# Side-chain swaps in a minibinder against a glyoxalase-like protein

The target is a bacterial glyoxalase-like domain-containing protein.

Target sequence: MLKLDHLTVIAPSLAEGVEHVRRCLDLDVPFGQRHAYMGTHNHLLQLGDTVYLEIVALDPDAKHPGRARWFGLDDQGRVRRDWDAGYRLRGWVARTDDIDGVLEGREAIFGRKVALPMDNPSFDFAIPDDGSLPLDGGAPCIIDRRGKPRSMASIADLGARLQGFSLEHPEAEAIETLLRGLSVDRPPVVMQSGRQCYRARIATPGGVRELC

Starting binder sequence: MARRPGELTEEEARIIARAILRIGGRKYARRVLRELRDENLPRRRRAPIAAALLFIARELERLLRRRRRRR

Predicted starting complex, target first:
């Protein structure tokens, strides 16, 4: 059983990511955290009691962590290309209590388990060796929080609530087949299309808005 | 019929294998096949997931071989 953990806007810079979400949701998403162990930083926003939004980018002030950075962030050309084309919500992270079971037979797709932070691990994340998104963004990243749910109190609540999200994809049947085999609780609605595009519907104080 | 998490039928494995080739081309498909063969297949033969991996690996091998034959 996989559960929706969070949605991910992947940005060339945090400033661009924050401005994009402000334009979509009319909300100023506050700073979240630095990931020194991955050379990234983020802004975080609650989307309900158990789900949040992450805006993530490379941290220009961080040292390189000695491995490819997650969320495909080492491929900044791809990040910029997708951004300029309007594809900014780039994926999601699914949570499990048994990452070893999920990755058994699926490391080629989801990557290898990495215990993070490296010096004092508190969670596990699956990361392909090159840091890329699973199935080029068509499948989620996988996190195991080791039985300790993320404290939502540390993430700003601005009244945003996720209503649902969708994925347009040229390989929709394969994506659905993979997700069904993993038993996802809140999967995206997957639709056949010639393009790959995530969209989220989010209730905000100003009404229902779309993030893409 | 309820299935354990991670089980794939042979047909589902073929659908995924074909998508891997279409998403990333032959280069990506070869990397996936190599990782399926190198990482865990021999050690995990008895798990239901290992059977699914074998189906994906077999289909990728078939697809990659077909593209080599031009005539």
């Amino acid at each position: 059983m996989l559960k929706l953990d969070h949605l991910t806007v992947i940005a060339p810079s945090l400033a661009e990511g924050v401005e994009h979400v402000r334009r979509c949701l009319d909300l100023d998403v506050p700073f979240g955290q630095r990931h020194a162990y991955m050379g990234t930083h983020n802004h975080l926003l609650q989307l309900g009691d158990t789900v949040y939004l992450e805006i993530v980018a490379l941290d220009p002030d961080a040292k390189h962590p000695g491995r490819a950075r997650w969320f495909g962030l080492d491929d900044q050309g791809r990040v910029r290309r997708d951004w300029d084309a309007g594809y900014r919500l780039r994926g999601w992270v699914a949570r499990t209590d048994d990452i070893d079971g999920v990755l058994e037979g699926r490391e080629a797709i989801f990557g290898r388990k990495v215990a993070l932070p490296m010096d004092n691990p508190s969670f596990d994340f699956a990361i392909p060796d090159d840091g890329s998104l699973p199935l080029d963004g068509g499948a989620p990243c996988i996190i195991d929080r080791r039985g300790k749910p993320r404290s939502m109190a540390s993430i700003a609540d601005l009244g945003a609530r996720l209503q649902g999200f969708s994925l347009e994809h040229p390989e929709a049947e394969a994506i659905e087949t993979l997700l069904r085999g993993l038993s996802v609780d809140r999967p995206p609605v997957v639709m056949q299309s010639g393009r790959q595009c995530y969209r989220a519907r989010i209730a905000t104080p100003g009404g229902v808005r779309e993030l893409c | 019929m309820a299935r354990r998490p991670g089980e794939l039928t042979e047909e589902e494995a073929r659908i995924i294998a074909r998508a891997i080739l279409r998403i990333g081309g032959r280069k990506y498909a070869r990397r996936v096949l190599r990782e399926l063969r190198d990482e865990n297949l021999p050690r995990r033969r008895r798990a239901p997931i290992a059977a699914a991996l074998l189906f994906i690996a077999r289909e990728l091998e078939r697809l990659l071989r077909r593209r080599r034959r031009r005539r």

All structures and binding effects described here are predicted by computer, and none is measured.

1. Does swapping binder Leu53 to Trp give the target a stronger partner? Leu53 sits in helix 3, with unknown contacts because the starting design cannot be placed reliably on the target. Prediction: yes, a far stronger partner. Trp53 packs against target Gly105, Arg106, Ile109 and Leu178, so its broad ring probably anchors the binder across a patch too wide for leucine. The swap is carried forward.

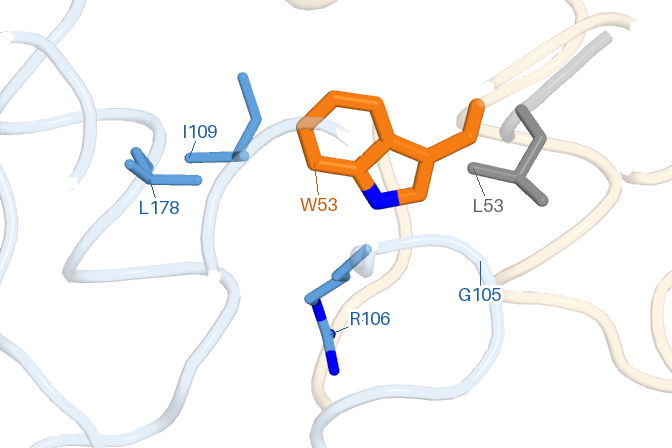
Leu53 to Trp, with the old side chain gray, the new one orange, and target Gly105, Arg106, Ile109 and Leu178 blue. Here and below, any dashes link polar atoms that lie close in one sampled model; the text goes by what most predictions agree on, which may be fewer bonds.

2. Does Arg31 to Phe with Ala47 to Gly qualify as an improvement? Binder Arg31, in helix 2, forms a salt bridge with target Asp130, while Ala47, in a binder loop, grazes target Glu104. Prediction: it doesn't; binding falls below that of the best design so far. Phe31 only brushes target Ala108, and Gly47 makes no lasting contact. The lost charge pair is a likely cause, though a more flexible loop could contribute. Both swaps are dropped.

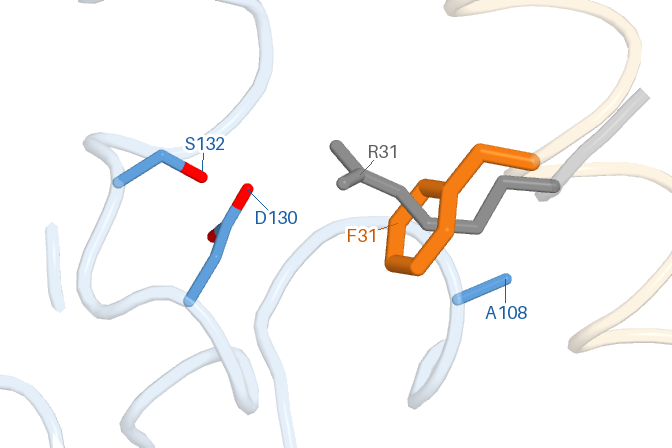
Arg31 to Phe, with target Ala108, Asp130 and Ser132.

3. Were the binder to carry Ala19 to Glu, Glu35 to Leu and Leu36 to Phe, how would it fare? Ala19, in helix 1, rests against target Glu171. In helix 2, Glu35 and Leu36 touch target Ala108, and Glu35 lies near the like-charged target Asp129. Prediction: likely far worse than the best design so far. No dependable bound arrangement emerges, and the mutant is discarded. Glu19 may repel target Glu171, but the three effects cannot be separated.

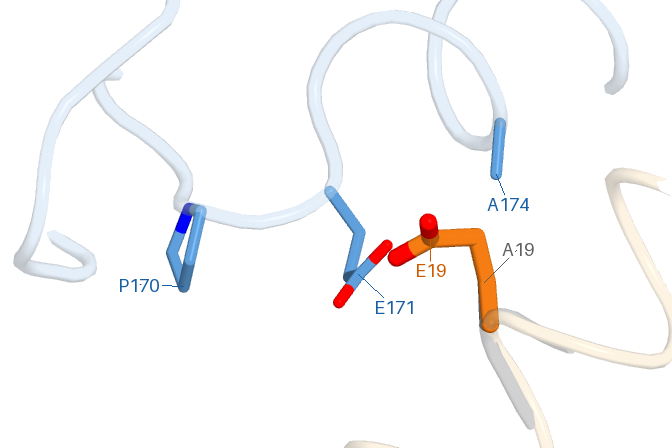
Ala19 to Glu, overlaid on the earlier design's pose, with target Pro170, Glu171 and Ala174.

4. Do Leu8 to Val, Ile16 to Leu and Arg44 to Phe strengthen the binder's hold? Ile16, in helix 1, packs against target Thr177, which the binder's loop residue Leu8 skims. Arg44, in helix 2, just reaches target Glu107. Prediction: no, binding gets much weaker. The mutant has no convincing placement and is set aside. Isoleucine's branching may matter for the fit at position 16, although either other swap could be responsible.

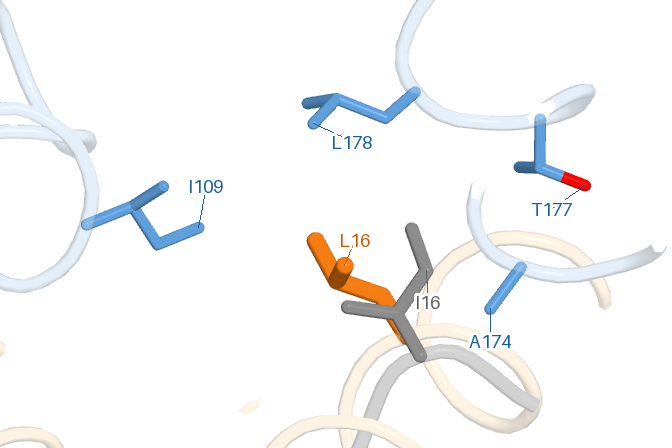
Ile16 to Leu, with target Ile109, Ala174, Thr177 and Leu178.

5. How do Glu12 to Ala and Glu39 to Thr change affinity? Binder Glu12, in helix 1, lies against target Thr177 and forms a salt bridge with target Arg180. Binder Glu39, in helix 2, touches target Gly105. Prediction: they probably lower it sharply. The complex becomes too uncertain to assign contacts. Shortening both side chains may loosen two helices at once, and neither swap is kept.

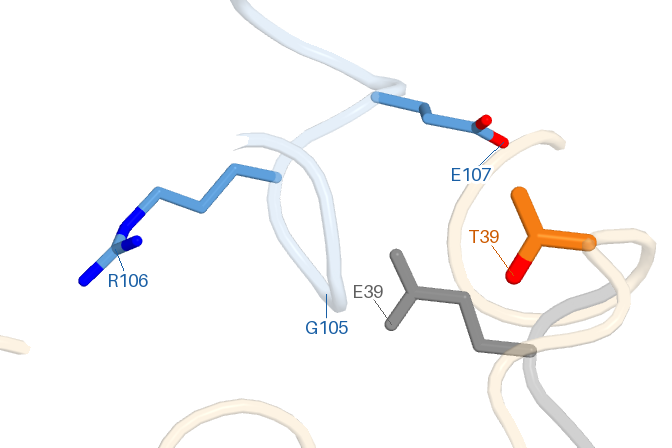
Glu39 to Thr, overlaid on the earlier design's pose, with target Gly105, Arg106 and Glu107.

6. Does the Glu39 to Pro mutant retain less affinity than the best design so far? Here the binder glutamate that touches target Gly105 changes alone. Prediction: yes, it retains less. Pro39 has no stable contact with the target, although binder Tyr28 gains a hydrogen bond to the backbone of target Leu135. Proline lacks both glutamate's reach and a backbone NH, so it probably gives up the contact and may also distort helix 2. Glu39 stays.

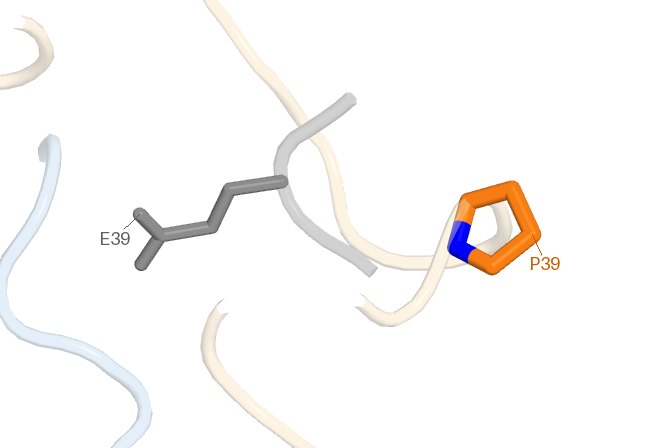
Glu39 to Pro, with the old binder overlaid on the new pose and no target residue near enough to draw.

7. Does Ile15 to Leu with Ala19 to Val give the target a stronger partner? Both sit in binder helix 1, where Ile15 meets target Glu173 and Ala174, and Ala19 meets target Glu171. Prediction: no, a far weaker one. The binder no longer settles into a clear position, and the pair is rejected. Valine is bulkier than alanine and less suited to helices, so it may crowd this close approach, but reshaping position 15 could matter as much.

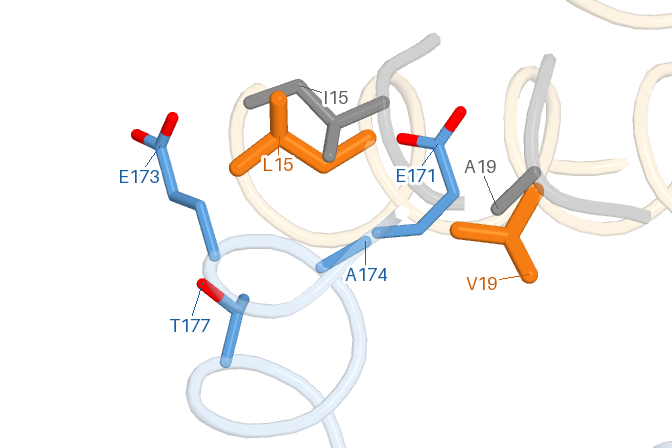
Ile15 to Leu and Ala19 to Val, with target Glu171, Glu173, Ala174 and Thr177.

8. If only gains in binding count, does Arg3 to Leu with Leu36 to Met qualify? The binder's loop residue Arg3 sits near another positive charge, target Arg180, and binder Leu36 leans on target Ala108. Prediction: it doesn't; binding is about flat. Leu3 makes no consistent contact, Met36 keeps the packing against target Ala108, and binder Ile20 loses touch with target Ile109. Flexible, nonpolar methionine seems a passable substitute for leucine, but neither swap is adopted.

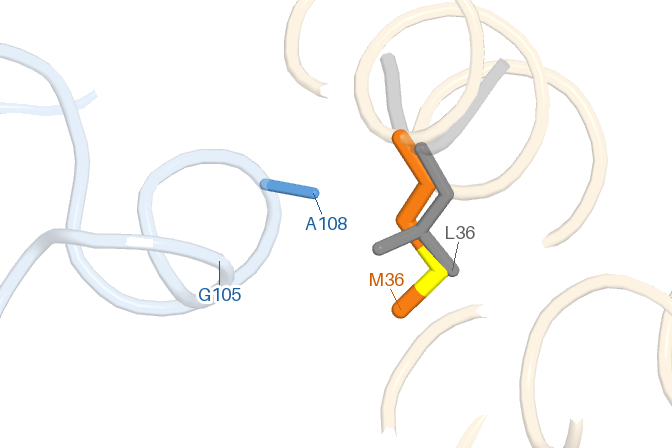
Leu36 to Met, with target Gly105 and Ala108.

9. Were the binder to carry Ile20 to Trp, how would it fare? This helix 1 residue packs against target Ile109. Prediction: likely far worse than the best design so far. No reliable complex is found, and this swap alone accounts for the loss. The space beside target Ile109 probably accepts a compact hydrophobic side chain but not a large, rigid double ring. Ile20 stays.

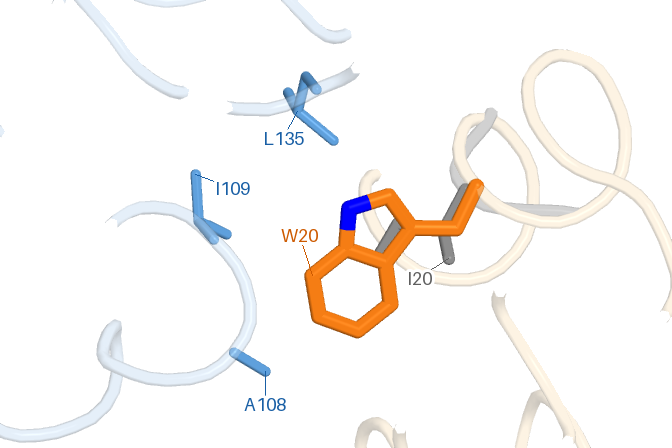
Ile20 to Trp, with target Ala108, Ile109 and Leu135.

10. Does Tyr28 to Glu strengthen the binder's grip? Tyr28, in helix 2, lies against target Leu135. Prediction: no, binding gets far weaker. The mutant cannot be positioned with confidence. Glutamate probably fails to cover the leucine as an aromatic ring does, and burying its charge there would be costly. Tyr28 is retained.

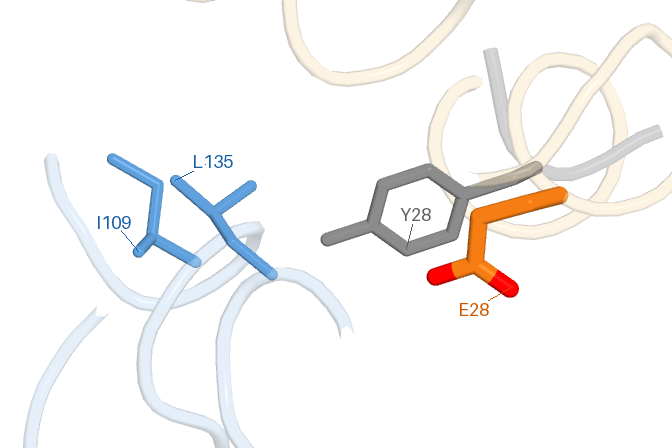
Tyr28 to Glu, with target Ile109 and Leu135.

11. How do Ala19 to Gly and Arg67 to Leu change affinity? Binder Ala19 rests on target Glu171, while Arg67, in binder helix 3, makes no lasting contact. Prediction: they probably raise it. Gly19 lightly touches target Glu171 and Ala174, and Leu67 stays out of the interface. Binder Ile16 now reaches target Leu178, and binder Glu39 and Asn40 hydrogen bond to the backbone of target Gly105. Binder Glu12 loses its salt bridge, while binder Glu35 is no longer near target Asp129. Removing a methyl group may let the helices settle closer, though neither swap is tested alone. Both are carried forward.

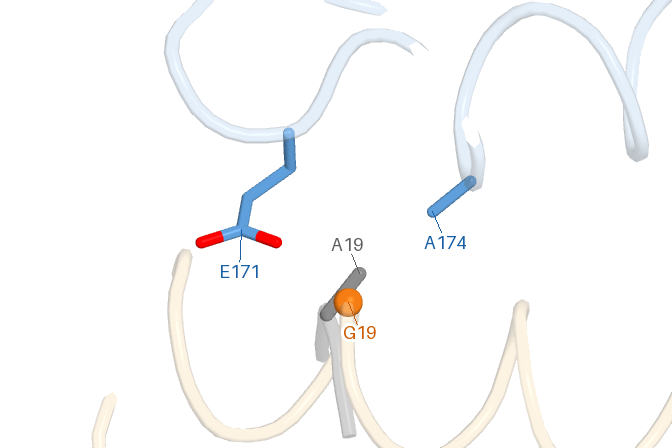
Ala19 to Gly, with target Glu171 and Ala174.

12. Does a mutant with Glu12 to Asp, Ile23 to Val and Glu39 to Lys retain less affinity than the best design so far? In binder helix 1, Glu12 touches target Thr177, and Ile23 touches target Leu135, His169 and Glu171. Binder Glu39 packs against target Gly105 and the like-charged Glu107, hydrogen bonding to their backbones. Prediction: yes, it retains far less. Asp12 keeps its packing and restores the bridge to target Arg180, but Val23 touches only target Asp136 and Glu171. Lys39 loses the backbone bonds and lies near the positive target Arg112, and binder Asn40 loses its bond too. These losses probably outweigh new contacts from binder Tyr28 and Ile49. The mutant is dropped.

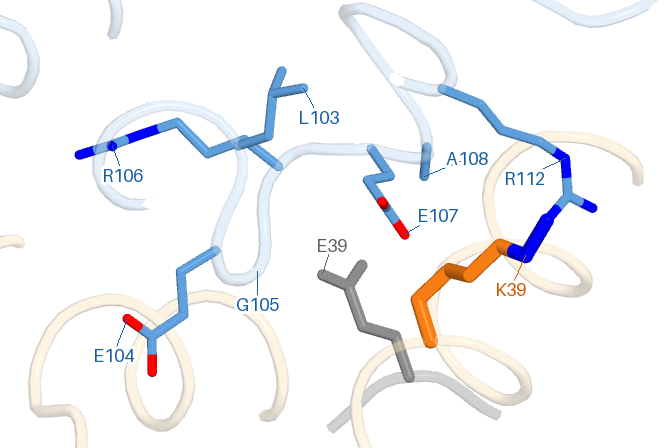
Glu39 to Lys, with target Leu103 through Ala108 and Arg112.

13. Do Arg30 to Glu, Leu33 to Ala and Ile49 to Glu give the target a stronger partner? Arg30 and Leu33, in binder helix 2, have no regular target contact, while Ile49, in helix 3, packs against target Glu104. Prediction: yes, a stronger partner. Glu30 and Ala33 remain off the interface, and Glu49 grazes target Arg106. Binder Glu12 regains its bridge to target Arg180, and binder Glu39 adds a hydrogen bond to the backbone of target Ala108, although binder Trp53 leaves target Ile109. The swapped residues' own contacts explain little, so the gain may come from a subtle repositioning. All three are carried forward.

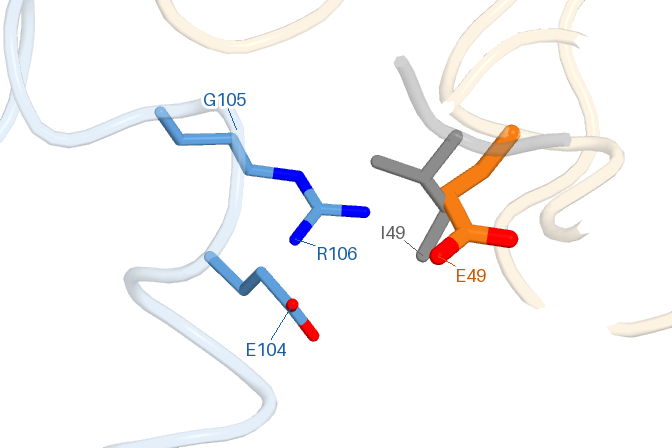
Ile49 to Glu, with target Glu104, Gly105 and Arg106.

14. Do Tyr28 to Phe, Val32 to Thr and Arg43 to Leu together qualify as an improvement? Along binder helix 2, Tyr28 covers target Leu135, Val32 skims target Ala108 and Ile109, and Arg43 packs against target Glu104 and forms a salt bridge with it. Prediction: they don't; binding is roughly level. All three positions keep their neighbors, and although Leu43 cannot form the bridge, binder Arg46 takes it over. Binder Trp53 regains target Ile109, while binder Glu35 loses its packing and Glu39 its bond to target Gly105. The changes appear to offset one another, and the tyrosine hydroxyl seems dispensable. None is adopted.

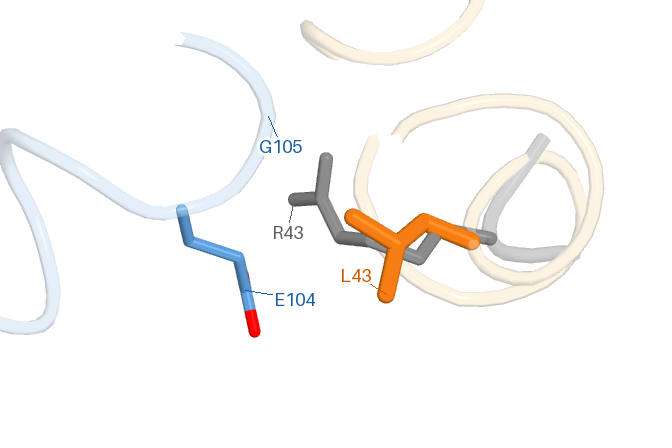
Arg43 to Leu, with target Glu104 and Gly105.

15. Were the binder to carry Leu36 to Tyr and Glu39 to Met, how would it fare? Leu36 rests on target Ala108, and Glu39 hydrogen bonds to the target backbone from Gly105 through Ala108. Prediction: likely far worse than the best design so far. Tyr36 bonds to the backbone of target Gly105 and packs against it and target Arg106, while Met39 merely touches that glycine. Binder Asn40 loses its hold on target Gly105, and binder Ile20 leaves target Ile109. Methionine cannot replace the carboxylate's hydrogen bonds, a plausible cause, though tyrosine's bulk may also displace its neighbors. Both swaps are rejected.

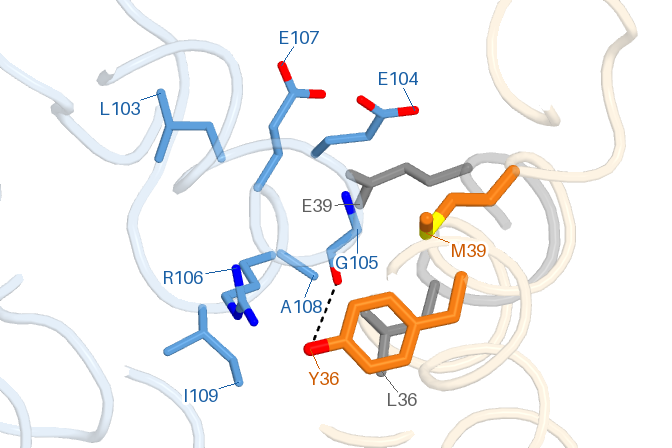
Glu39 to Met and Leu36 to Tyr, with target Leu103 through Ile109.

The best design overall is mutant 13, predicted to bind far better than the start. It carries Ala19 to Gly, Arg30 to Glu, Leu33 to Ala, Ile49 to Glu, Leu53 to Trp and Arg67 to Leu.

Final binder sequence: MARRPGELTEEEARIIARGILRIGGRKYAERVARELRDENLPRRRRAPEAAAWLFIARELERLLRRLRRRR

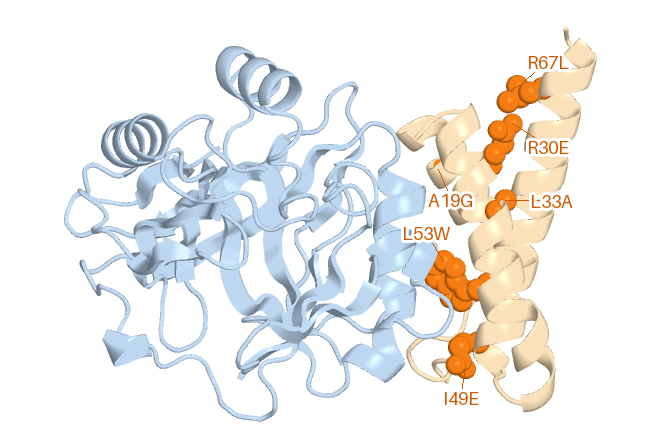
The final complex, with the target pale blue, the binder pale orange, and side chains that differ from the start as orange spheres.

Against this target, the predictions favor tryptophan at binder position 53, beside target Arg106 and Leu178. They also favor a compact hydrophobic residue at 20, against target Ile109, and an aromatic ring at 28, over target Leu135. Binder Ile15, Ile16 and Ile23 add packing, position 19 seems to suit a very small residue, and 36 accepts leucine or methionine, though this evidence comes from combined swaps.

Among polar contacts, the predictions favor glutamate at 39, which joins binder Asn40 in hydrogen bonding to the target backbone around Gly105. Binder Glu12, Arg22 and Arg43 pair with target Arg180, Glu171 and Glu104, respectively, although no bridge is shown to be essential.

The clearest swaps to avoid are tryptophan at 20, glutamate at 28 and proline at 39. Every other mutant that replaces Glu39, enlarges position 19 or puts a ring at 36 is also predicted to bind much more weakly.